The target was a transposase from Klebsiella, represented by a short sequence that may be a single domain of the protein. The site lay along its C-terminal helices and the adjoining loop residues, where basic side chains are interspersed with nonpolar ones. The binder was an antibody Fv.

Target sequence: MTLAEWFEERGCTKGRKQGREEGREEGERQATRKIALAMLRNGVDSALVSKTTGLSEQELSALAH

Starting design: VH: EVQLVQSGAEVKKPGSSVKVSCKASGGTFNKYYNSWVRQAPGQGLEWMGVIIPILGTTDYAQKFQGRVTITADESTSTAYMELSSLRSEDTAVYYCAREPLKKSSDSPTYWGQGTLVTVSS VL: NFMLTQPHSVSESPGKTVTISCTRSSGSISLTAVQWYQQRPGSAPTTVIYRNSNRPSGVPDRFSGSIDSSSNSASLTISGLKTEDEADYYCQSGGFFSFAEVFGGGTKLTVL

The two are predicted to dock like this:
């Protein structure tokens, strides 16, 4: 099992795929960024974080910069 | 090169609140996240929560939810932890800690010197 | 929720090698970063290993960190043991998708 398969199996991207409402969409974006930062702190490669969260590597660089 | 300096020791009565400060020198405040960790006498380290300034958001340990508030003031490069409804079990050394986001392989956790908070009647 | 279990104490003679274990109770240790902190009496913790195996600048290369997926554990190894290494040592890891952190119970290292 690859790391990416592990993430998908455990539903690590589910928060971004839930339905959309104006207030909930803003909360979802913040939750996605918080998840991405947590993964980076755990030492996950930024390319994998990008693939898993849907954030671009440029967005991740801006968050981690 | 990051130095964290915390406010001085405090003696508090049960039921009151305490607010501990943690001033950073060196580094850009928004490029770090600040954690608070406490250590009761003779005990281990216990995580309390974190503030993530670039997102403007916090996370708290379940045990402290509702009693802890972590804030930051970017203009003074200072983070704060406030713990309310104090009881004797809250007697501990309170540490701030800081970890930079993905910047270099030499970015360890930096720790403040600790702040003793004593809660006694 | 998970726990990190460390031995309460370990001891060894100067010049020898000691290994301190840190076993994760649930979830894979290999998917979260493990830090190791040294705390001398009356002092704040300092980082000796971060992200499983990295040494901060100024930490001697006789300190090393590793993880073992089969036992779901992390290890701090100190070779060429010196009396100044006598301290409490804590492992720390966290949730994969959150900033929640968990510390091990700590290990007192005695250098005899």
């Amino acid at each position: 099992m690859t790391l990416a398969e592990w993430f998908e199996e455990r539903g690590c991207t589910k928060g971004r795929k839930q339905g959309r409402e104006e207030g909930r969409e803003e909360g979802e974006r913040q939750a996605t960024r918080k998840i991405a930062l947590a993964m980076l702190r755990n030492g996950v490669d930024s390319a994998l974080v990008s693939k898993t969260t849907g954030l671009s590597e440029q967005e991740l660089s801006a968050l981690a910069h | 090169e990051v130095q964290l300096v915390q406010s001085g020791a405090e003696v508090k009565k049960p039921g009151s609140s305490v607010k501990v400060s943690c001033k950073a020198s060196g580094g850009t405040f928004n490029k770090y996240y600040n954690s608070w960790v406490r250590q009761a006498p003779g005990q281990g380290l216990e995580w309390m929560g974190v503030i993530i300034p670039i997102l403007g958001t916090t996370d708290y340990a379940q045990k402290f939810q509702g009693r802890v508030t972590i804030t930051a003031d970017e203009s003074t490069s200072t983070a704060y932890m406030e713990l309310s409804s104090l009881r004797s079990e809250d007697t501990a050394v309170y540490y701030c800690a800081r970890e930079p986001l993905k910047k270099s392989s030499d970015s360890p956790t930096y720790w403040g010197q600790g702040t003793l908070v004593t809660v006694s009647s | 929720n998970f726990m990190l279990t460390q031995p309460h104490s370990v001891s060894e003679s100067p010049g020898k090698t000691v290994t301190i274990s840190c076993t994760r109770s649930s979830g894979s240790i290999s998917l979260t970063a493990v830090q190791w902190y040294q705390q001398r009496p009356g002092s704040a913790p300092t980082t000796v290993i971060y992200r499983n195996s990295n040494r901060p600048s100024g930490v001697p290369d006789r300190f090393s960190g590793s993880i073992d997926s089969s036992s779901n554990s992390a290890s701090l190894t100190i070779s060429g043991l010196k009396t100044e290494d006598e301290a409490d040592y804590y492992c720390q890891s966290g949730g994969f998708f959150s900033f929640a952190e968990v510390f091990g119970g700590g290990t007192k290292l005695t250098v005899l």

All structures were computed, and every outcome reflects a prediction about the interface rather than a measurement. Numbering runs sequentially along each chain, not by an antibody scheme. Binder residues are marked heavy or light, and unmarked residues belong to the target.

## Trial 1: light 33 and 99

Light Ala33Asp + light Phe99Asp altered an alanine that hydrogen bonded through backbone to Asn42 and a ring that lay against Lys34, Leu37, Ala38 and Arg41. The prediction was that the pair may render the binder less potent than the starting design, which remained the running best. The variant could not be placed reliably on the target. Burying charge near Leu37 and Ala38 was plausibly costly, although the two mutations were not separated.

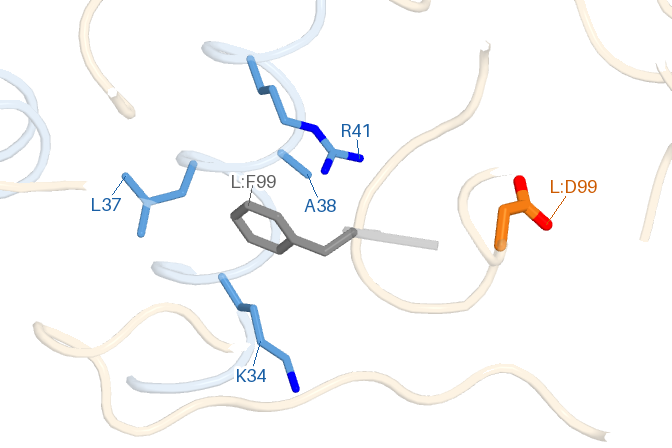
Light Phe99Asp overlaid on the earlier pose, with the old side chain gray, the new one orange, and target Lys34, Leu37, Ala38 and Arg41 blue. Dashes in these pictures mark polar contacts in a single prediction; the text goes by what most predictions agree on, which may be fewer bonds.

## Trial 2: heavy 31 and 33, light 99

Heavy Lys31Tyr + heavy Tyr33Leu + light Phe99Tyr changed residues touching His65, Arg41 and the Lys34 to Arg41 helix face, respectively. With these mutations made, predicted binding was likely to be comparable, and they were not kept. Each replacement retained its partners, and light Tyr99 hydrogen bonded to the backbone of Lys34 and Ala38. Preserving the ring probably preserved its fit against the helix.

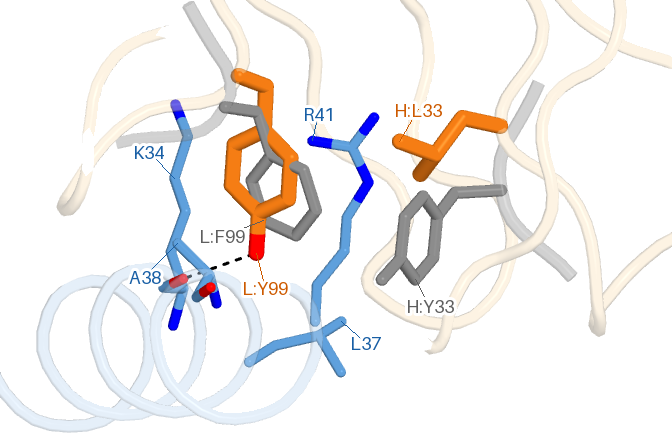
Light Phe99Tyr and heavy Tyr33Leu beside target Lys34, Leu37, Ala38 and Arg41.

## Trial 3: heavy 33 and 55

Heavy Tyr33Lys + heavy Leu55Phe replaced the tyrosine against Arg41 and a leucine that touched Arg33, Lys34 and Leu37, with a backbone hydrogen bond to Gln30. Given these mutations, computed binding dropped. No dependable complex emerged. Repulsion between the new lysine and Arg41 is a reasonable explanation, but the bulkier phenylalanine may also have contributed.

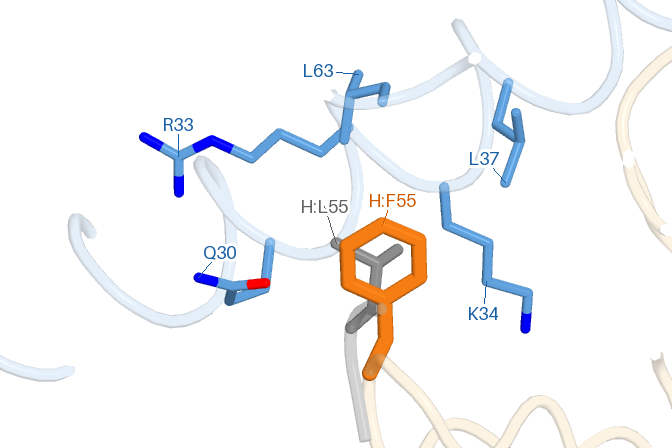
Heavy Leu55Phe among target Gln30, Arg33, Lys34, Leu37 and Leu63.

## Trial 4: light 32

Light Thr32Tyr enlarged a residue that rested against Asn42. For this variant, modelled binding probably persisted unchanged, and the threonine was retained. The tyrosine only grazed Asn42, suggesting that close packing here mattered little.

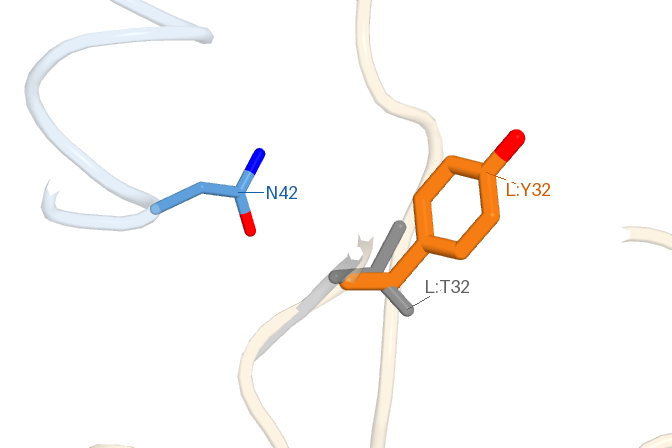
Light Thr32Tyr near target Asn42, with the old binder overlaid on the new pose.

## Trial 5: heavy 59 and 99

Heavy Asp59Ala + heavy Glu99Tyr removed two carboxylates, the first in a salt bridge with Lys34 and the second just reaching Arg41. With both mutations, the predicted association seemed to deteriorate. The binding geometry became uncertain. The basic helix presumably favored acidic partners, though either mutation could have been responsible.

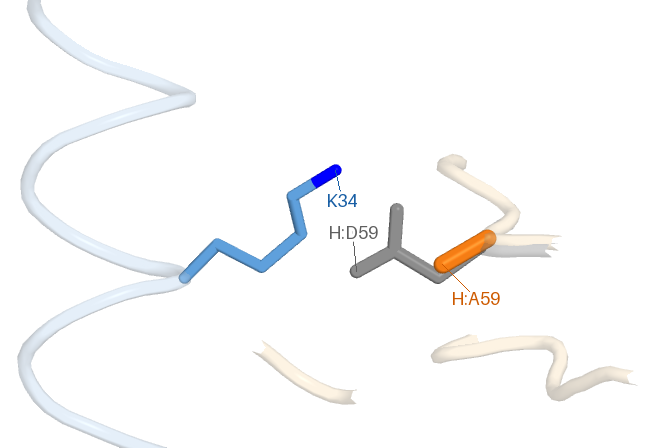
Heavy Asp59Ala overlaid on the earlier pose, beside target Lys34.

## Trial 6: light 31 and 32

Light Leu31Met + light Thr32His changed two neighbors of Asn42, the leucine in marginal contact and the threonine packed against it. When they were introduced, the prediction was looser binding. No trustworthy placement was obtained, and the modest original contacts did not explain the loss.

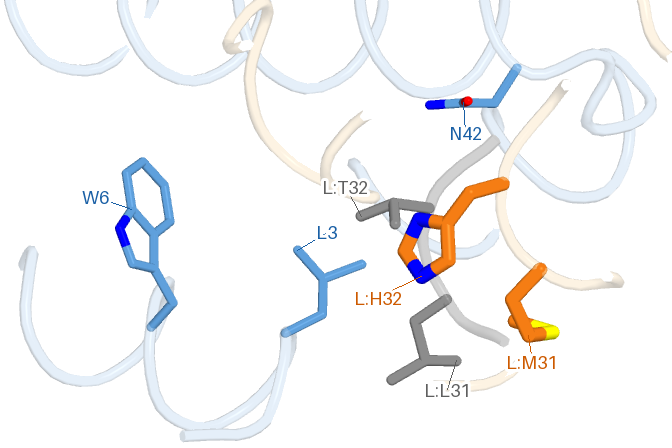
Light Thr32His and light Leu31Met with target Leu3, Trp6 and Asn42.

## Trial 7: light 32, 95 and 97

Light Thr32Arg + light Gly95Leu + light Phe97Ser altered two residues contacting Asn42 and a ring that sat against Trp6, Ile35 and Met39. Modelling indicated that the set may leave the binder less potent than the running best. The new contacts could not be assigned. Serine would cover that nonpolar patch poorly, but an arginine near a basic site or crowding by the leucine could also account for the result.

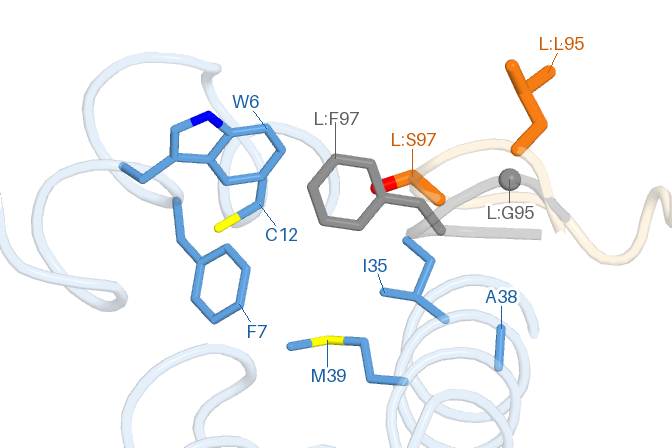
Light Phe97Ser and light Gly95Leu overlaid on the earlier pose, with target residues including Trp6, Ile35, Ala38 and Met39.

## Trial 8: heavy 33, 101 and 102

Heavy Tyr33Phe + heavy Leu101Phe + heavy Lys102Arg changed the tyrosine on Arg41, a leucine on Leu37 and Ala64, and a lysine on Ala64. If all three were made, binding was expected to be comparable, so the starting design stood. Both phenylalanines kept the earlier contacts, while the arginine found no stable partner. Broadly conserved chemistry probably explains the tolerance.

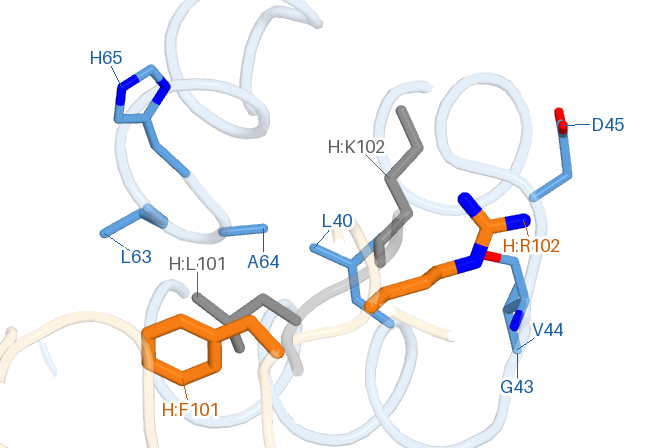
Heavy Leu101Phe and heavy Lys102Arg with target residues including Leu40, Leu63, Ala64 and His65.

## Trial 9: light 95

Light Gly95Asp added a side chain to a residue that made a backbone hydrogen bond with Asn42. Given this mutation, predicted binding rose greatly, and the variant became the running best. The bond persisted, and light Ser98 gained a backbone hydrogen bond to Asn42 as well. Meanwhile, heavy Ile52 left Lys34, heavy Ile54 left Leu63, and heavy Asp59 lost its salt bridge. These contacts hardly explain so large a gain. Aspartate may have restrained a flexible loop or complemented the positive charge of the site.

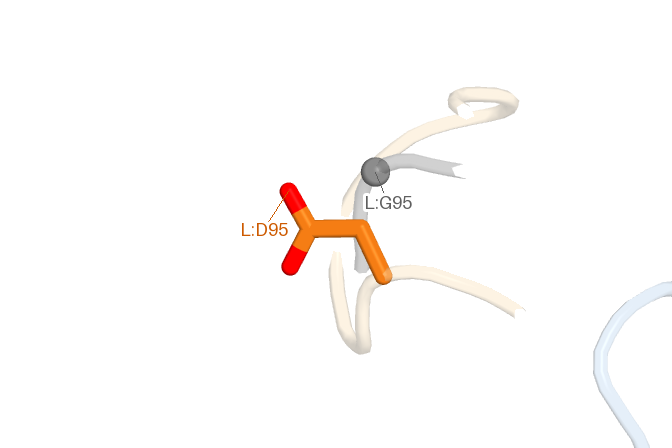
Light Gly95Asp, with no target residue near enough to be drawn.

## Trial 10: heavy 55 and 57

Heavy Leu55Tyr + heavy Thr57Met replaced a leucine then touching Lys34 and Leu37 and a threonine touching Lys34. For this variant, computed binding probably improved, and both mutations were carried forward. The tyrosine spanned Leu37 and Leu63 and hydrogen bonded to the Leu63 backbone, while the methionine lay along Arg33, Lys34 and Leu37. Heavy Lys31 gained hydrogen bonds to the backbone of Ala62 and His65, and heavy Tyr33 to that of Leu37, although light Thr32 and light Ser98 lost their contacts with Asn42. Together, the longer side chains appeared to engage both helices more fully.

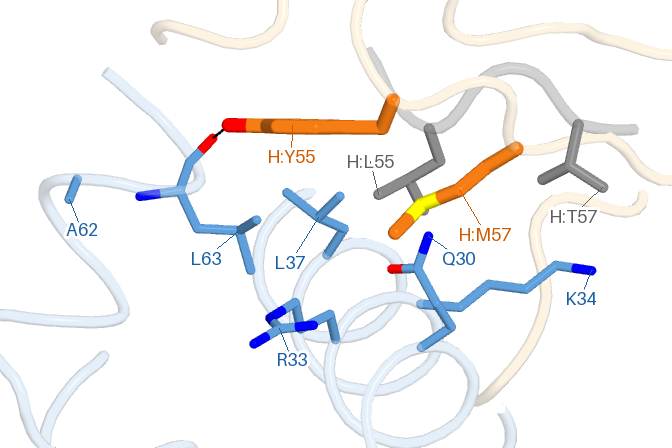
Heavy Leu55Tyr and heavy Thr57Met with target Gln30, Arg33, Lys34, Leu37, Ala62 and Leu63.

## Trial 11: heavy 102, light 99

Heavy Lys102Arg + light Phe99Leu altered a lysine now resting on His65 and the ring covering Lys34, Leu37 and Ala38. With this pair, the modelled association seemed to hold, and neither was adopted. The arginine stayed on His65. The leucine no longer reached Leu37 but kept Lys34, Ala38 and a backbone hydrogen bond to Arg41, implying that an aliphatic side chain could substitute for the ring.

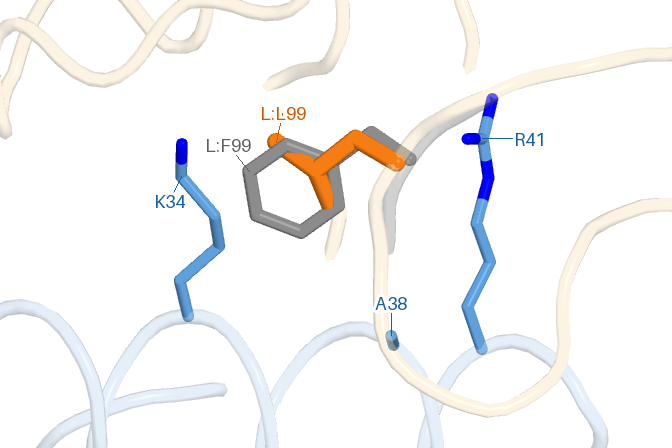
Light Phe99Leu with target Lys34, Ala38 and Arg41, the old binder overlaid on the new pose.

## Trial 12: light 99

Light Phe99Glu placed an acid where the ring met Lys34, Leu37 and Ala38. Introducing it gave much looser predicted binding. The variant had no well-defined position on the target. Despite the flanking Lys34 and Arg41, this spot apparently behaved as a nonpolar surface, where a carboxylate would shed water without adequate compensation.

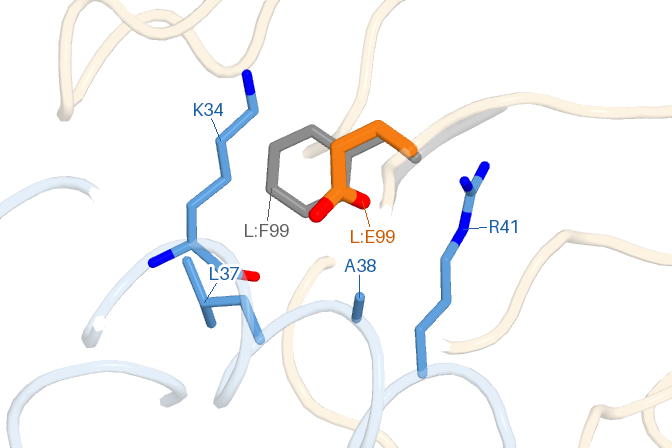
Light Phe99Glu overlaid on the earlier pose, with target Lys34, Leu37, Ala38 and Arg41.

## Trial 13: heavy 33, 57 and 101

Heavy Tyr33Leu + heavy Met57Asp + heavy Leu101Phe changed residues that all contacted Leu37, with the tyrosine also on Arg41 and the methionine on Arg33 and Lys34. The calculation suggested that the combination may make the binder far less potent than the running best. No reliable interface was available to inspect. Heavy Leu33 and heavy Phe101 had each been tolerated in other combinations, so suspicion falls on the aspartate, which is short and charged where methionine offered nonpolar packing. Its effect was not isolated, however.

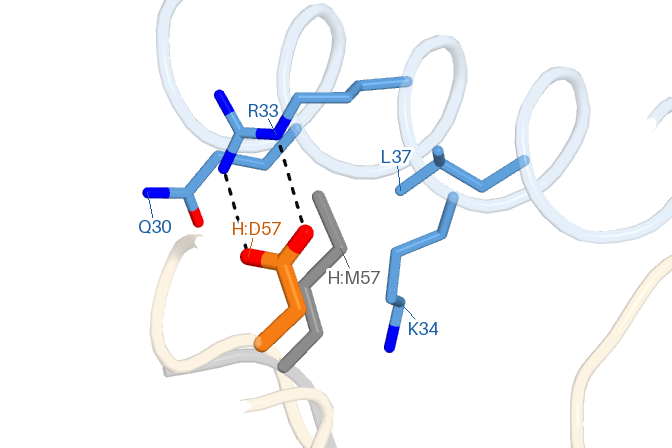
Heavy Met57Asp beside target Gln30, Arg33, Lys34 and Leu37.

## Trial 14: heavy 59

Heavy Asp59Arg reversed the charge of a residue that, in the running best, again formed a salt bridge with Lys34. Given this mutation, expected binding dropped steeply. The complex could not be modelled with confidence. An attraction to Lys34 had most likely become a repulsion, perhaps compounded by the bulk of arginine.

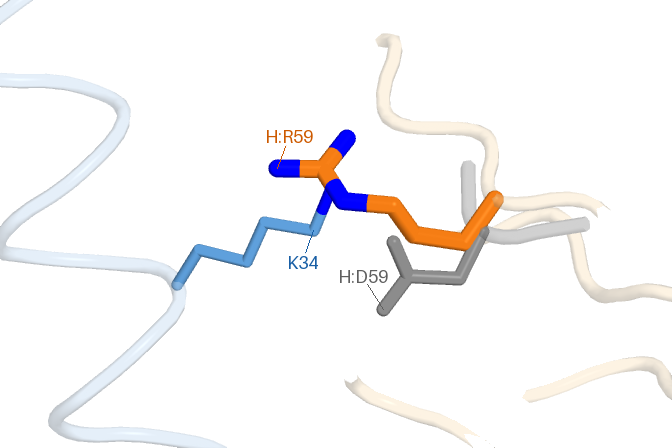
Heavy Asp59Arg overlaid on the earlier pose, next to target Lys34.

## Trial 15: heavy 52 and 56, light 96

Heavy Ile52Val + heavy Gly56Asp + light Phe96Leu changed three loosely engaged residues. The isoleucine skimmed Leu37, the glycine had no consistent partner, and the phenylalanine by then only brushed Ala38, Met39 and Asn42. For this variant, predicted binding probably improved, and it became the running best. Light Leu96 settled against Asn42 and light Thr32 returned to it, while heavy Met57 lost Leu37. Neither mutated heavy residue gained a contact. A closer fit around Asn42 is one interpretation, though the added negative charge could have helped at a distance.

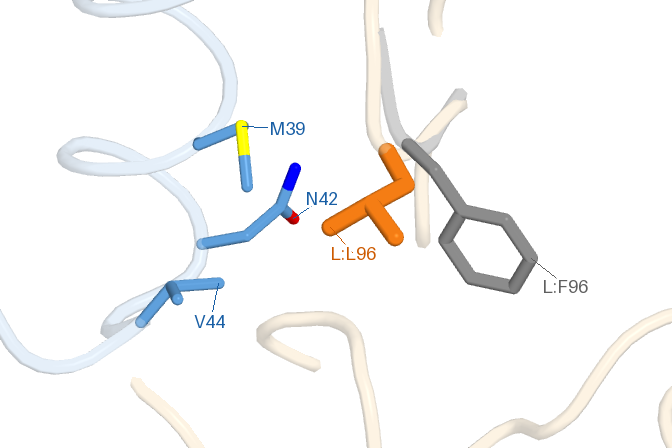
Light Phe96Leu with target Met39, Asn42 and Val44.

## Trial 16: heavy 102, light 99

Heavy Lys102His + light Phe99Glu replaced the lysine on His65 and the ring on Lys34, Leu37 and Ala38. With these mutations, the computed association seemed to deteriorate severely, and they were discarded. No credible binding arrangement remained. Since light Phe99Glu alone had caused a large predicted loss, it probably sufficed here too.

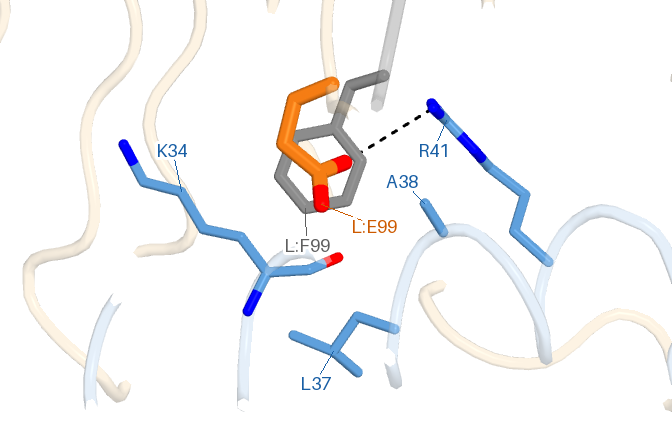
Light Phe99Glu among target Lys34, Leu37, Ala38 and Arg41.

## The final design and the preferences of the target

The best design overall came from trial 15 and was predicted to bind far better than the start. It carried heavy Ile52Val + heavy Leu55Tyr + heavy Gly56Asp + heavy Thr57Met + light Gly95Asp + light Phe96Leu.

Final design: VH: EVQLVQSGAEVKKPGSSVKVSCKASGGTFNKYYNSWVRQAPGQGLEWMGVIVPIYDMTDYAQKFQGRVTITADESTSTAYMELSSLRSEDTAVYYCAREPLKKSSDSPTYWGQGTLVTVSS VL: NFMLTQPHSVSESPGKTVTISCTRSSGSISLTAVQWYQQRPGSAPTTVIYRNSNRPSGVPDRFSGSIDSSSNSASLTISGLKTEDEADYYCQSGDLFSFAEVFGGGTKLTVL

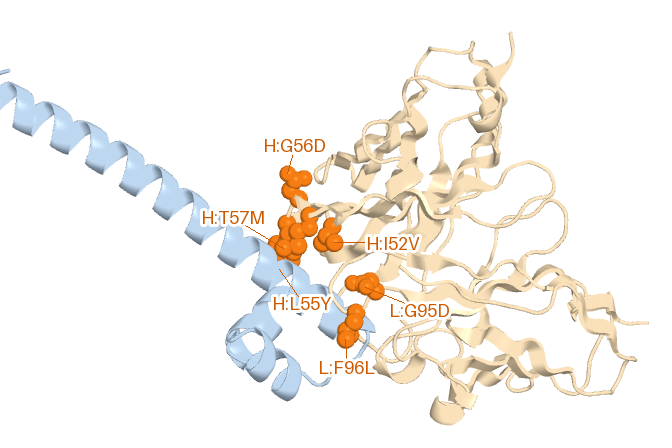
The final complex, with the target pale blue, the binder pale orange, and side chains that differ from the start shown as orange spheres.

The predictions favored nonpolar coverage of the helix face around Leu37 and Ala38. Light 99 accepted phenylalanine, tyrosine or leucine, heavy 101 accepted leucine or, in one combination, phenylalanine, and light Phe97 covered Ile35 and Met39. Heavy Tyr55 and heavy Met57, favored as a pair, extended this surface from Arg33 to Leu63, while heavy Lys31 and heavy Lys102 met the C-terminus.

Around that surface, the predictions favored acids, with heavy Asp59 paired with Lys34, and heavy Glu99 and light Glu101 with Arg41. Aspartate at light 95 gave the only gain traceable to a single mutation. Asn42 was held by backbone hydrogen bonds involving light 33 and light 95, with compact side chains such as light Thr32 and light Leu96 alongside.

The clearest things to avoid were an acid at light 99 and arginine at heavy 59. On the weaker evidence of combined mutations, the predictions also disfavored lysine at heavy 33, aspartate at heavy 57 and serine at light 97. Overall, they favored negative charge beside the basic residues of the target, provided that it did not displace nonpolar packing on the helix.